# Shaping a minibinder against a translation initiation factor

A single histidine, set in a loop among lysines, arginines and glutamates, provides the only aromatic ring in this binding site on a translation initiation factor from an Elusimicrobiota bacterium.

Target sequence: MRDKRAGLVAGAPKKRTQTEPVRVSFRRGGKGSGLTLVEKLPMHPAGKEELLKKFKKRLGVGGTVKLGVLELQGDHRAFVKTELEASGYKVKTIG

Starting minibinder, 64 residues long: SFYTPEELEGILNERILAIEDELYNNPDLSKRERRRLERLLIRYERMQEKTYRYVQRMKRRAAQ

In silico complex, binder last:
């Protein structure tokens, strides 16, 4: 059970109405590297930045928000899917 | 037309997601189309920020 009021407090970004699943994919880059992409996040931009910060800290990787898409270094689709589903989002993994 | 704050937030989210998808994933956008979508995205994001702040203010008043 979630902590009382932790999810209700403070402009902390929560999903709202979700008309389609969050899309989690991996885009291969050069030199055996790539980016995990998190698209269709239905949240205020401040929430996207907080989520990015959480993922970067938990994974120890770099990342950025570009045009509403979270870009994380490496293939972290499984971790991202698990975290988003735990927060109540519907997620579609691609790739 | 008149929307509740929750309805407006949902509409804005949907429109913002569609524009973000076009800008990020459509390589065939012309420079003119891209600039138009970028300006529209900024406009919707400003509306989203105002709606968000209004909803937060109403929540504080209801909790008092």
């Amino acid at each position: 059970m979630r902590d009382k009021r932790a999810g209700l407090v403070a402009g902390a970004p929560k999903k709202r109405t979700q008309t389609e699943p969050v899309r989690v994919s991996f885009r291969r880059g050069g030199k055996g590297s790539g980016l995990t992409l998190v698209e269709k996040l239905p949240m205020h931009p401040a929430g996207k930045e907080e989520l990015l910060k959480k993922f970067k800290k938990r994974l120890g990787v770099g990342g950025t928000v570009k045009l509403g898409v979270l870009e994380l270094q490496g293939d972290h689709r499984a971790f991202v899917k698990t975290e988003l589903e735990a927060s109540g989002y519907k997620v579609k993994t691609i790739g | 037309s008149f929307y509740t704050p929750e309805e407006l937030e949902g509409i804005l989210n949907e429109r913002i997601l569609a524009i973000e998808d076009e800008l990020y994933n459509n390589p065939d956008l012309s420079k003119r189309e891209r600039r138009r979508l970028e300006r529209l995205l900024i406009r919707y994001e400003r509306m989203q920020e105002k709606t968000y702040r209004y909803v937060q203010r109403m929540k504080r008043r209801a909790a008092q």

All structures and binding outcomes here come from computation, and none has been measured.

At the start, the binder's first helix meets the target through Asn13, Leu17, Glu20, Asp21, Leu23, Tyr24 and Asn25. On its second helix, Gln48, Glu49 and Tyr52 gather around the target's histidine, His44. Each round swaps binder residues in the best design so far and is judged against that design.

## Glu20→Asp and Tyr52→Lys

What do a shorter acid at 20 and a lysine at 52 do?

Predicted affinity falls sharply. Glu20 normally forms a salt bridge with target Lys48 and rests against target Leu67 and Gly68, while Tyr52 leans on target His44. The variant cannot be placed reliably. Aspartate may lack the necessary reach, but either swap could be responsible.

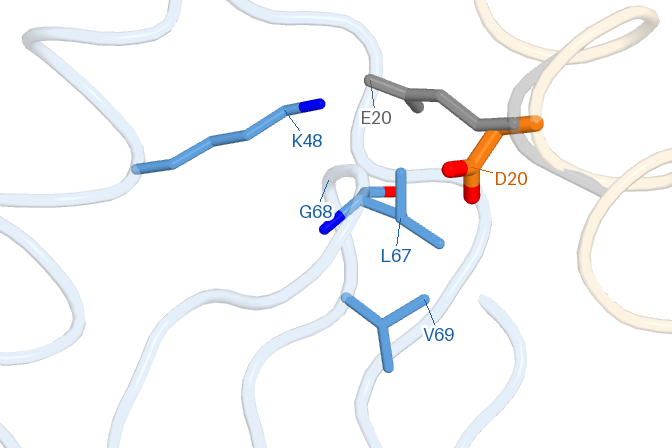
Glu20→Asp overlaid on the earlier pose, with the old side chain gray, the new one orange, and target Lys48, Leu67, Gly68 and Val69 blue. Each close-up shows one of several predicted models, with close polar atoms joined by dashes; only those that persist from model to model count as bonds in the text.

## Tyr24→Met

How does methionine compare with tyrosine at 24?

It brings a large fall in predicted affinity. Tyr24 hydrogen-bonds to target Arg27 and Glu71 and lies against target Lys66, Leu67 and Val69. With methionine, no dependable pose emerges. This patch probably suits a flat ring with a polar tip, and methionine has neither.

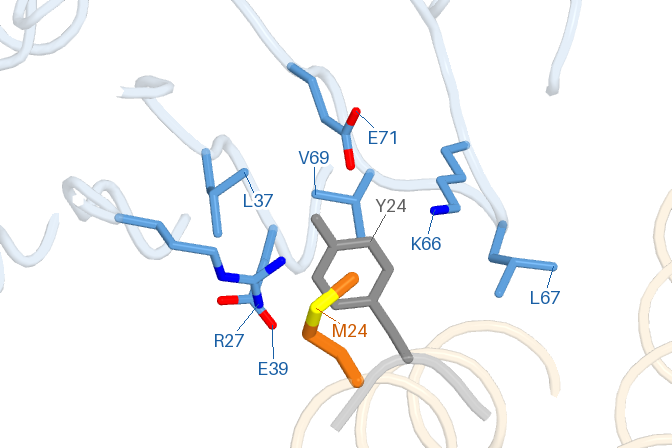
Tyr24→Met among target Arg27, Lys66, Leu67, Val69 and Glu71.

## Glu20→Leu and Tyr52→Lys

What if the lysine at 52 comes with leucine at 20?

Again predicted affinity falls steeply, and the binder's placement is uncertain. Leucine cannot replace the salt bridge to target Lys48, and lysine removes the ring beside target His44. Since both Glu20 variants carry Lys52, the two positions cannot be judged separately.

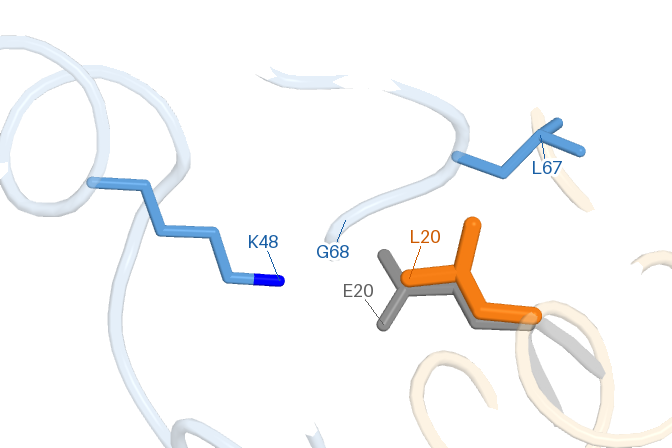
Glu20→Leu overlaid on the earlier pose, near target Lys48, Leu67 and Gly68.

## Leu17→Trp and Glu49→Gln

What follows from tryptophan at 17 and glutamine at 49?

Predicted affinity falls a long way, so the starting design stays. Leu17 sits against target Lys40 and Pro42, and Glu49 hydrogen-bonds to target His44, whereas the variant has no trustworthy pose. The bulky tryptophan may crowd the target loop, though the lost charge at 49 could also matter.

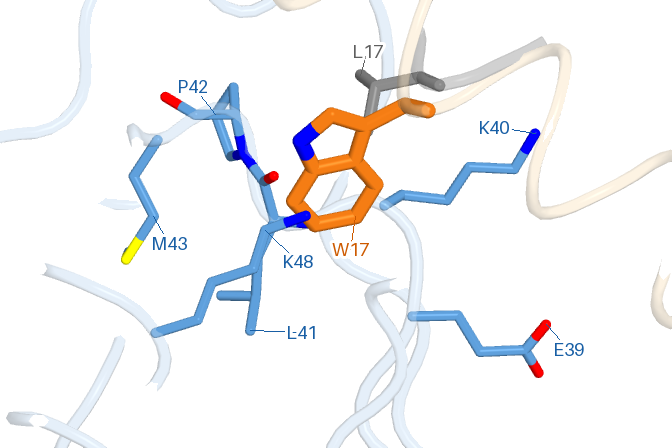
Leu17→Trp overlaid on the earlier pose, beside target Lys40, Leu41 and Pro42.

## Gly10→Leu and Gln48→Ser

How does the design fare with leucine at 10 and serine at 48?

Predicted affinity rises, and both swaps are carried forward. Gly10 has no lasting contact, but Leu10 reaches from the first helix to target Thr17. Position 48 leaves target His44 and just grazes target Arg16.

The pose shifts too. Binder Asn13 gains a hydrogen bond to the backbone of target Thr17, binder Glu45 gains a salt bridge to target Arg16, and binder Leu17 trades target Pro42 for target Glu20. Binder Glu20 parts from target Leu67, and binder Glu49 loses its hydrogen bond to target His44. Leucine offers more packing surface and favors a helix more than glycine does, which may help, but neither swap is tested alone.

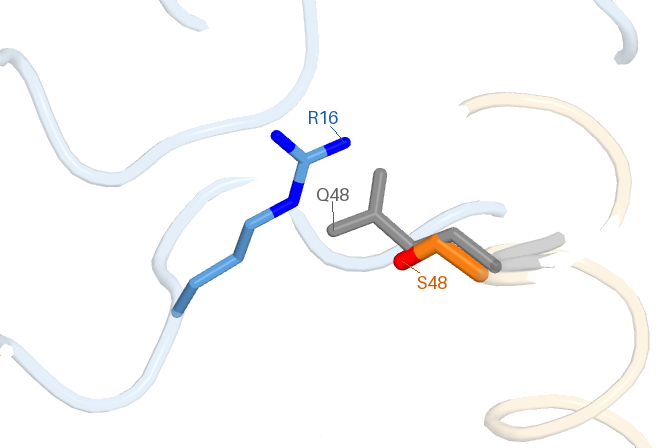
Gln48→Ser beside target Arg16, with the old binder overlaid on the new pose.

## Glu9→Asp and Glu20→Asp

What happens when two first-helix glutamates each lose a carbon?

Predicted affinity falls, and the pair is dropped. Beforehand, Glu9 only brushes target Thr17, while Glu20 forms salt bridges with target Arg5 and Lys48. The variant docks differently: Asp9 hydrogen-bonds to target His44, and Asp20 engages target Arg16 and Thr17. These new contacts apparently do not make up for the arrangement they replace.

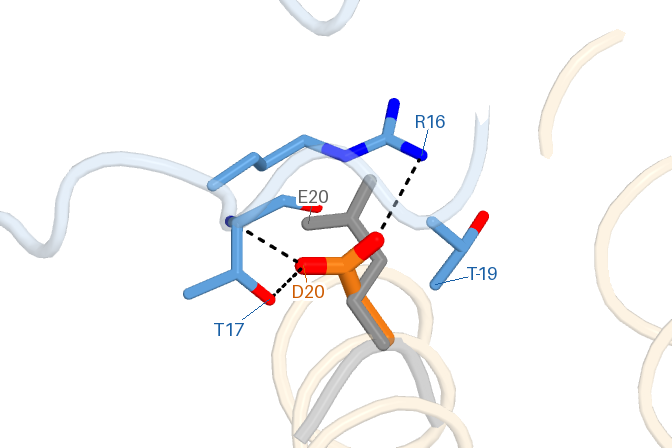
Glu20→Asp near target Arg16, Thr17 and Thr19, with the old binder overlaid on the new pose.

## Glu9→Trp

What does a large aromatic side chain do at 9?

Predicted affinity falls heavily. Although Glu9 hardly meets target Thr17, the tryptophan variant has no reliable placement. So faint a contact explains little, though an acid may suit the nearby target Lys15 and Arg16 better than a bulky ring does.

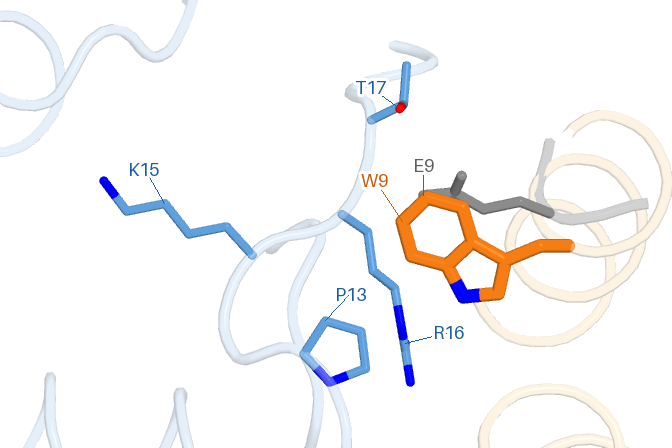
Glu9→Trp overlaid on the earlier pose, near target Pro13, Lys15, Arg16 and Thr17.

## Leu17→Phe

How does phenylalanine serve in place of leucine at 17?

The result is a steep fall in predicted affinity. Phe17 keeps leucine's contacts with target Glu20 and Lys40 and adds target Leu41 and Pro42, but the pose moves. Binder Asp21 loses its salt bridge to target Arg23 and its packing against target Lys40. Binder Tyr24 exchanges target Leu67 for Leu37, and binder Glu49 settles against target His44. The ring seems to gain its contacts by disturbing the fit of its neighbors.

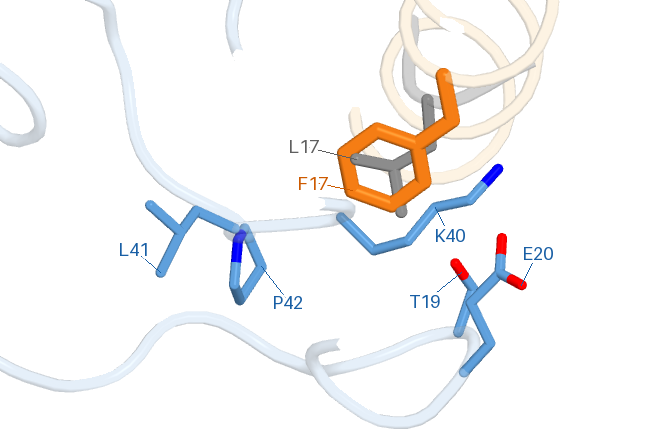
Leu17→Phe among target Glu20, Lys40, Leu41 and Pro42.

## Tyr52→Leu

What comes of replacing the tyrosine at 52 with leucine?

Predicted affinity rises sharply, and Leu52 joins the best design so far. In the current pose, both side chains rest against target Pro13, so the contacts do not explain the gain. A compact nonpolar side chain may suit the proline ring, or leucine may steady the second helix.

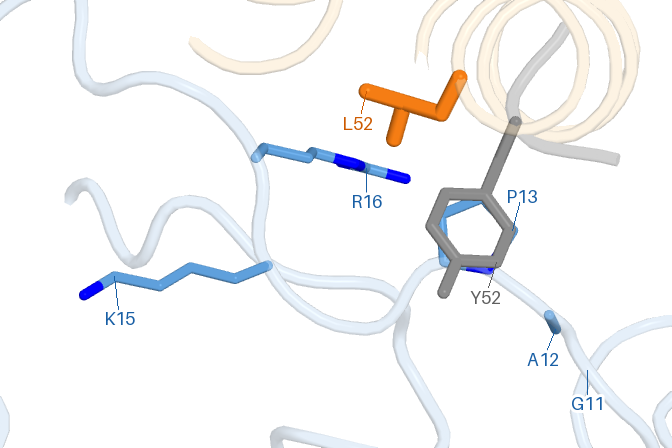
Tyr52→Leu beside target Ala12, Pro13, Lys15 and Arg16.

## Asn13→Ser and Leu23→Ala

What is the effect of smaller side chains at 13 and 23?

Predicted affinity falls greatly. Asn13 lies along target Arg16 and hydrogen-bonds to the backbone of target Thr17, while Leu23 covers target Leu67. The variant sits differently, with Ser13 against target Pro45 and Ala23 scarcely reaching target Glu20. Either shortening may remove a contact that positions the first helix.

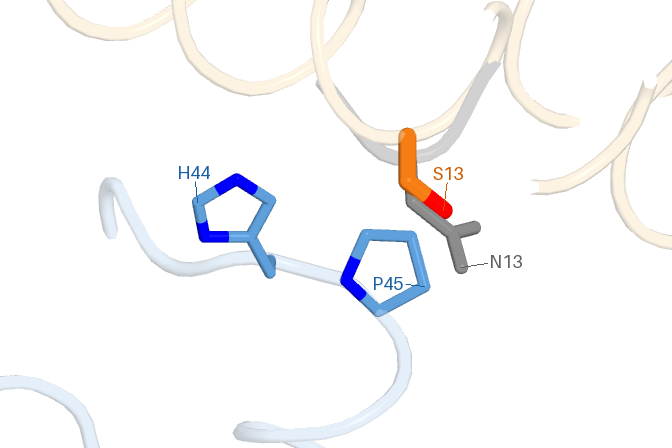
Asn13→Ser near target His44 and Pro45, with the old binder overlaid on the new pose.

## Glu45→Gln and Gln56→Arg

What if the second helix loses an acid and gains an arginine?

Predicted affinity falls, and neither swap is kept. Gln45 still touches target Pro45 but lacks glutamate's salt bridge to target Arg16. Position 56 moves from target Pro13 to a hydrogen bond with the backbone of target Lys15. The lost charge pair is a plausible cause, though this round does not isolate it.

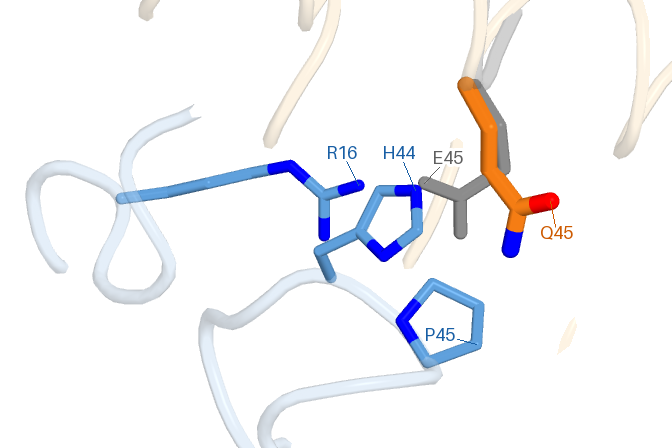
Glu45→Gln with target Arg16, His44 and Pro45.

## Leu10→Val

How does valine compare with leucine at 10?

Predicted affinity holds about level, and Leu10 stays. Both meet target Thr17, suggesting that either aliphatic side chain suffices. Binder Asp21 loses its salt bridge to target Arg23 and binder Leu52 leaves target Pro13, at no evident cost.

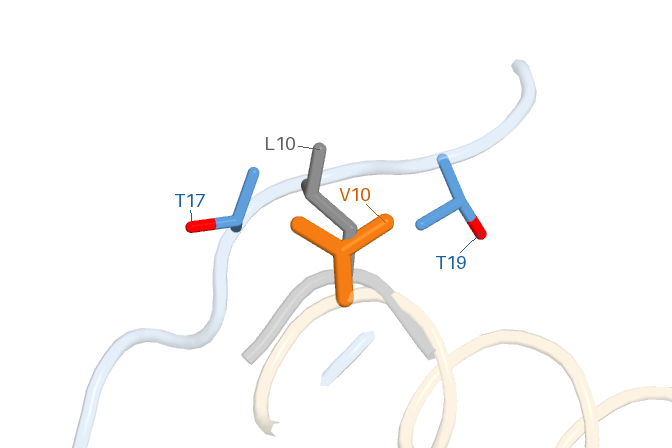
Leu10→Val beside target Thr17 and Thr19.

## Glu20→Gln and Gln56→Arg

What does arginine at 56 do alongside a neutral amide at 20?

Together they make predicted affinity fall sharply. The binder adopts another pose, where Gln20 hydrogen-bonds to the backbone of target Leu41 and Met43 in place of the salt bridge to target Lys48. Position 56 leaves target Pro13 and only skims target Glu49. The charge at 20 may help orient the binder, but the second swap clouds that reading.

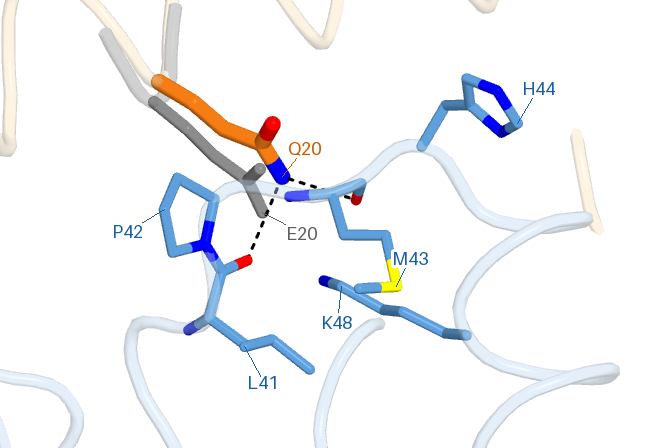
Glu20→Gln near target Leu41, Pro42, Met43 and Lys48, with the old binder overlaid on the new pose.

## Glu45→Gln

What does glutamine at 45 do by itself?

Predicted affinity falls by a wide margin. Contact with target Pro45 survives, but the salt bridge to target Arg16 does not. Because glutamine is nearly the same size as glutamate, charge is the likely reason. The milder fall when Arg56 accompanies this swap hints that the arginine partly compensates.

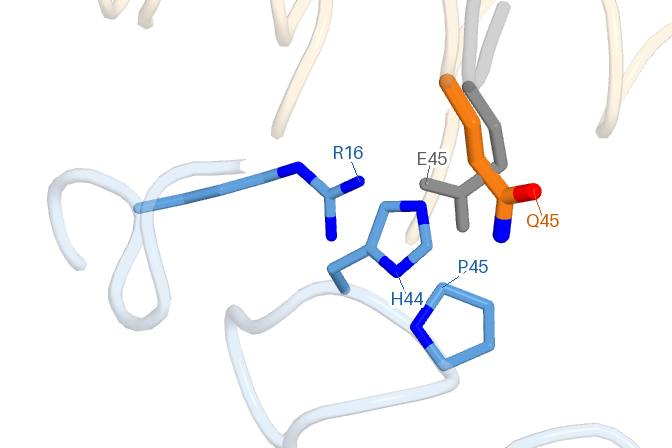
The single swap Glu45→Gln, with target Arg16, His44 and Pro45.

## Arg53→Glu

What follows from reversing the charge at 53?

Predicted affinity is essentially unchanged, and Arg53 remains. This second-helix arginine only grazes target Pro13, and glutamate makes no persistent contact. Binder Leu52 also slips off target Pro13. Position 53 appears too peripheral for its charge to matter much.

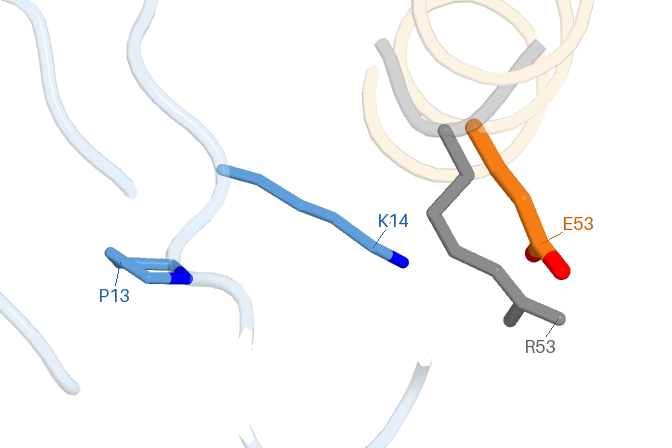
Arg53→Glu near target Pro13 and Lys14.

## Glu20→Asp and Asp21→Glu

What happens when neighboring acids trade places?

Predicted affinity falls steeply, leaving no dependable pose. Before the exchange, Glu20 pairs with target Lys48, and Asp21 pairs with target Arg23 and Lys40 while lying near the like-charged target Glu39. Net charge is preserved, so side-chain reach probably matters at one or both positions.

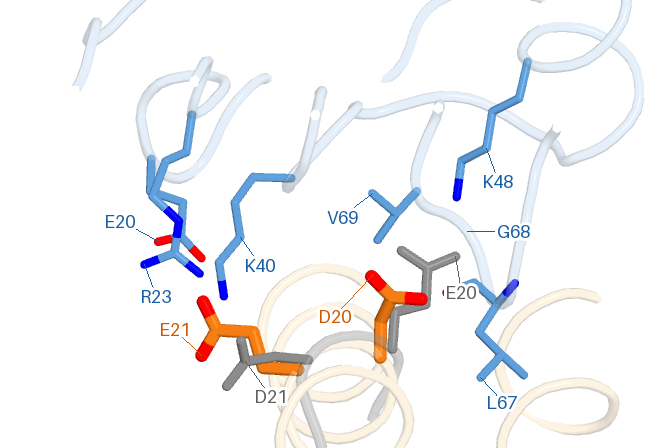
Glu20→Asp and Asp21→Glu overlaid on the earlier pose, near target Arg23, Lys40 and Lys48.

## Tyr24→Ile and Glu45→Leu

How do aliphatic side chains fare at 24 and 45?

There is a large fall in predicted affinity, and the variant cannot be placed with confidence. Isoleucine cannot make tyrosine's hydrogen bonds to target Arg27 and Glu71, and leucine cannot form a salt bridge with target Arg16. Given the earlier single swaps, both losses probably count.

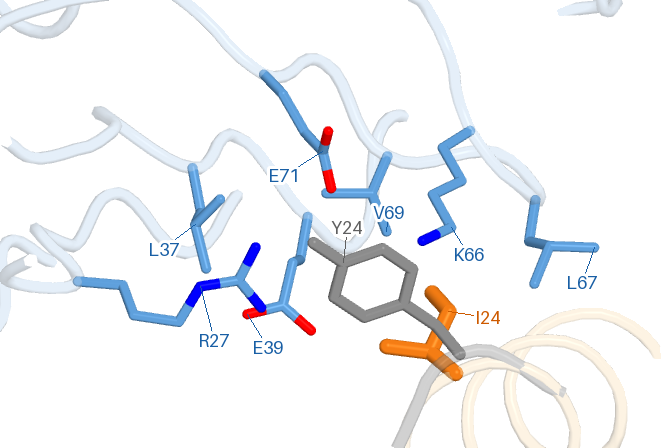
Tyr24→Ile overlaid on the earlier pose, among target Arg27, Lys66, Leu67, Val69 and Glu71.

## What this target wants from a binder

The best design overall carries Gly10→Leu, Gln48→Ser and Tyr52→Leu. Its interface is confidently modelled, and its predicted affinity is far above that of the starting design.

Final sequence: SFYTPEELELILNERILAIEDELYNNPDLSKRERRRLERLLIRYERMSEKTLRYVQRMKRRAAQ

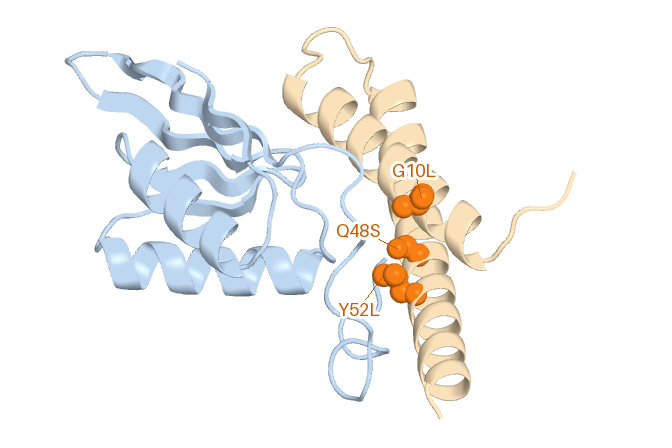
The whole final complex, with the target pale blue, the binder pale orange and the side chains changed from the start shown as orange spheres.

The predictions favor tyrosine at binder position 24, combining ring packing with hydrogen bonds to target Arg27 and Glu71, and glutamate at 45, opposite target Arg16. Single swaps support both. They also favor keeping binder Glu20 facing target Lys48, Asp21 facing target Arg23 and Lys40, Asn13 at the backbone of target Thr17, and Leu23 on target Leu67, though that evidence comes from paired swaps.

For packing, the predictions prefer moderate aliphatic side chains on the binder: leucine at 17 and 52, and leucine or valine at 10. Hydrogen bonds complete the final model, linking binder Glu9, Asn25, Ser48 and Glu49 to target Thr17, Glu39, Arg16 and His44, respectively.

The predictions argue against bulky rings at binder positions 9 and 17, aliphatic replacements at 24, and neutralizing or resizing the acids that face the target's lysines and arginines.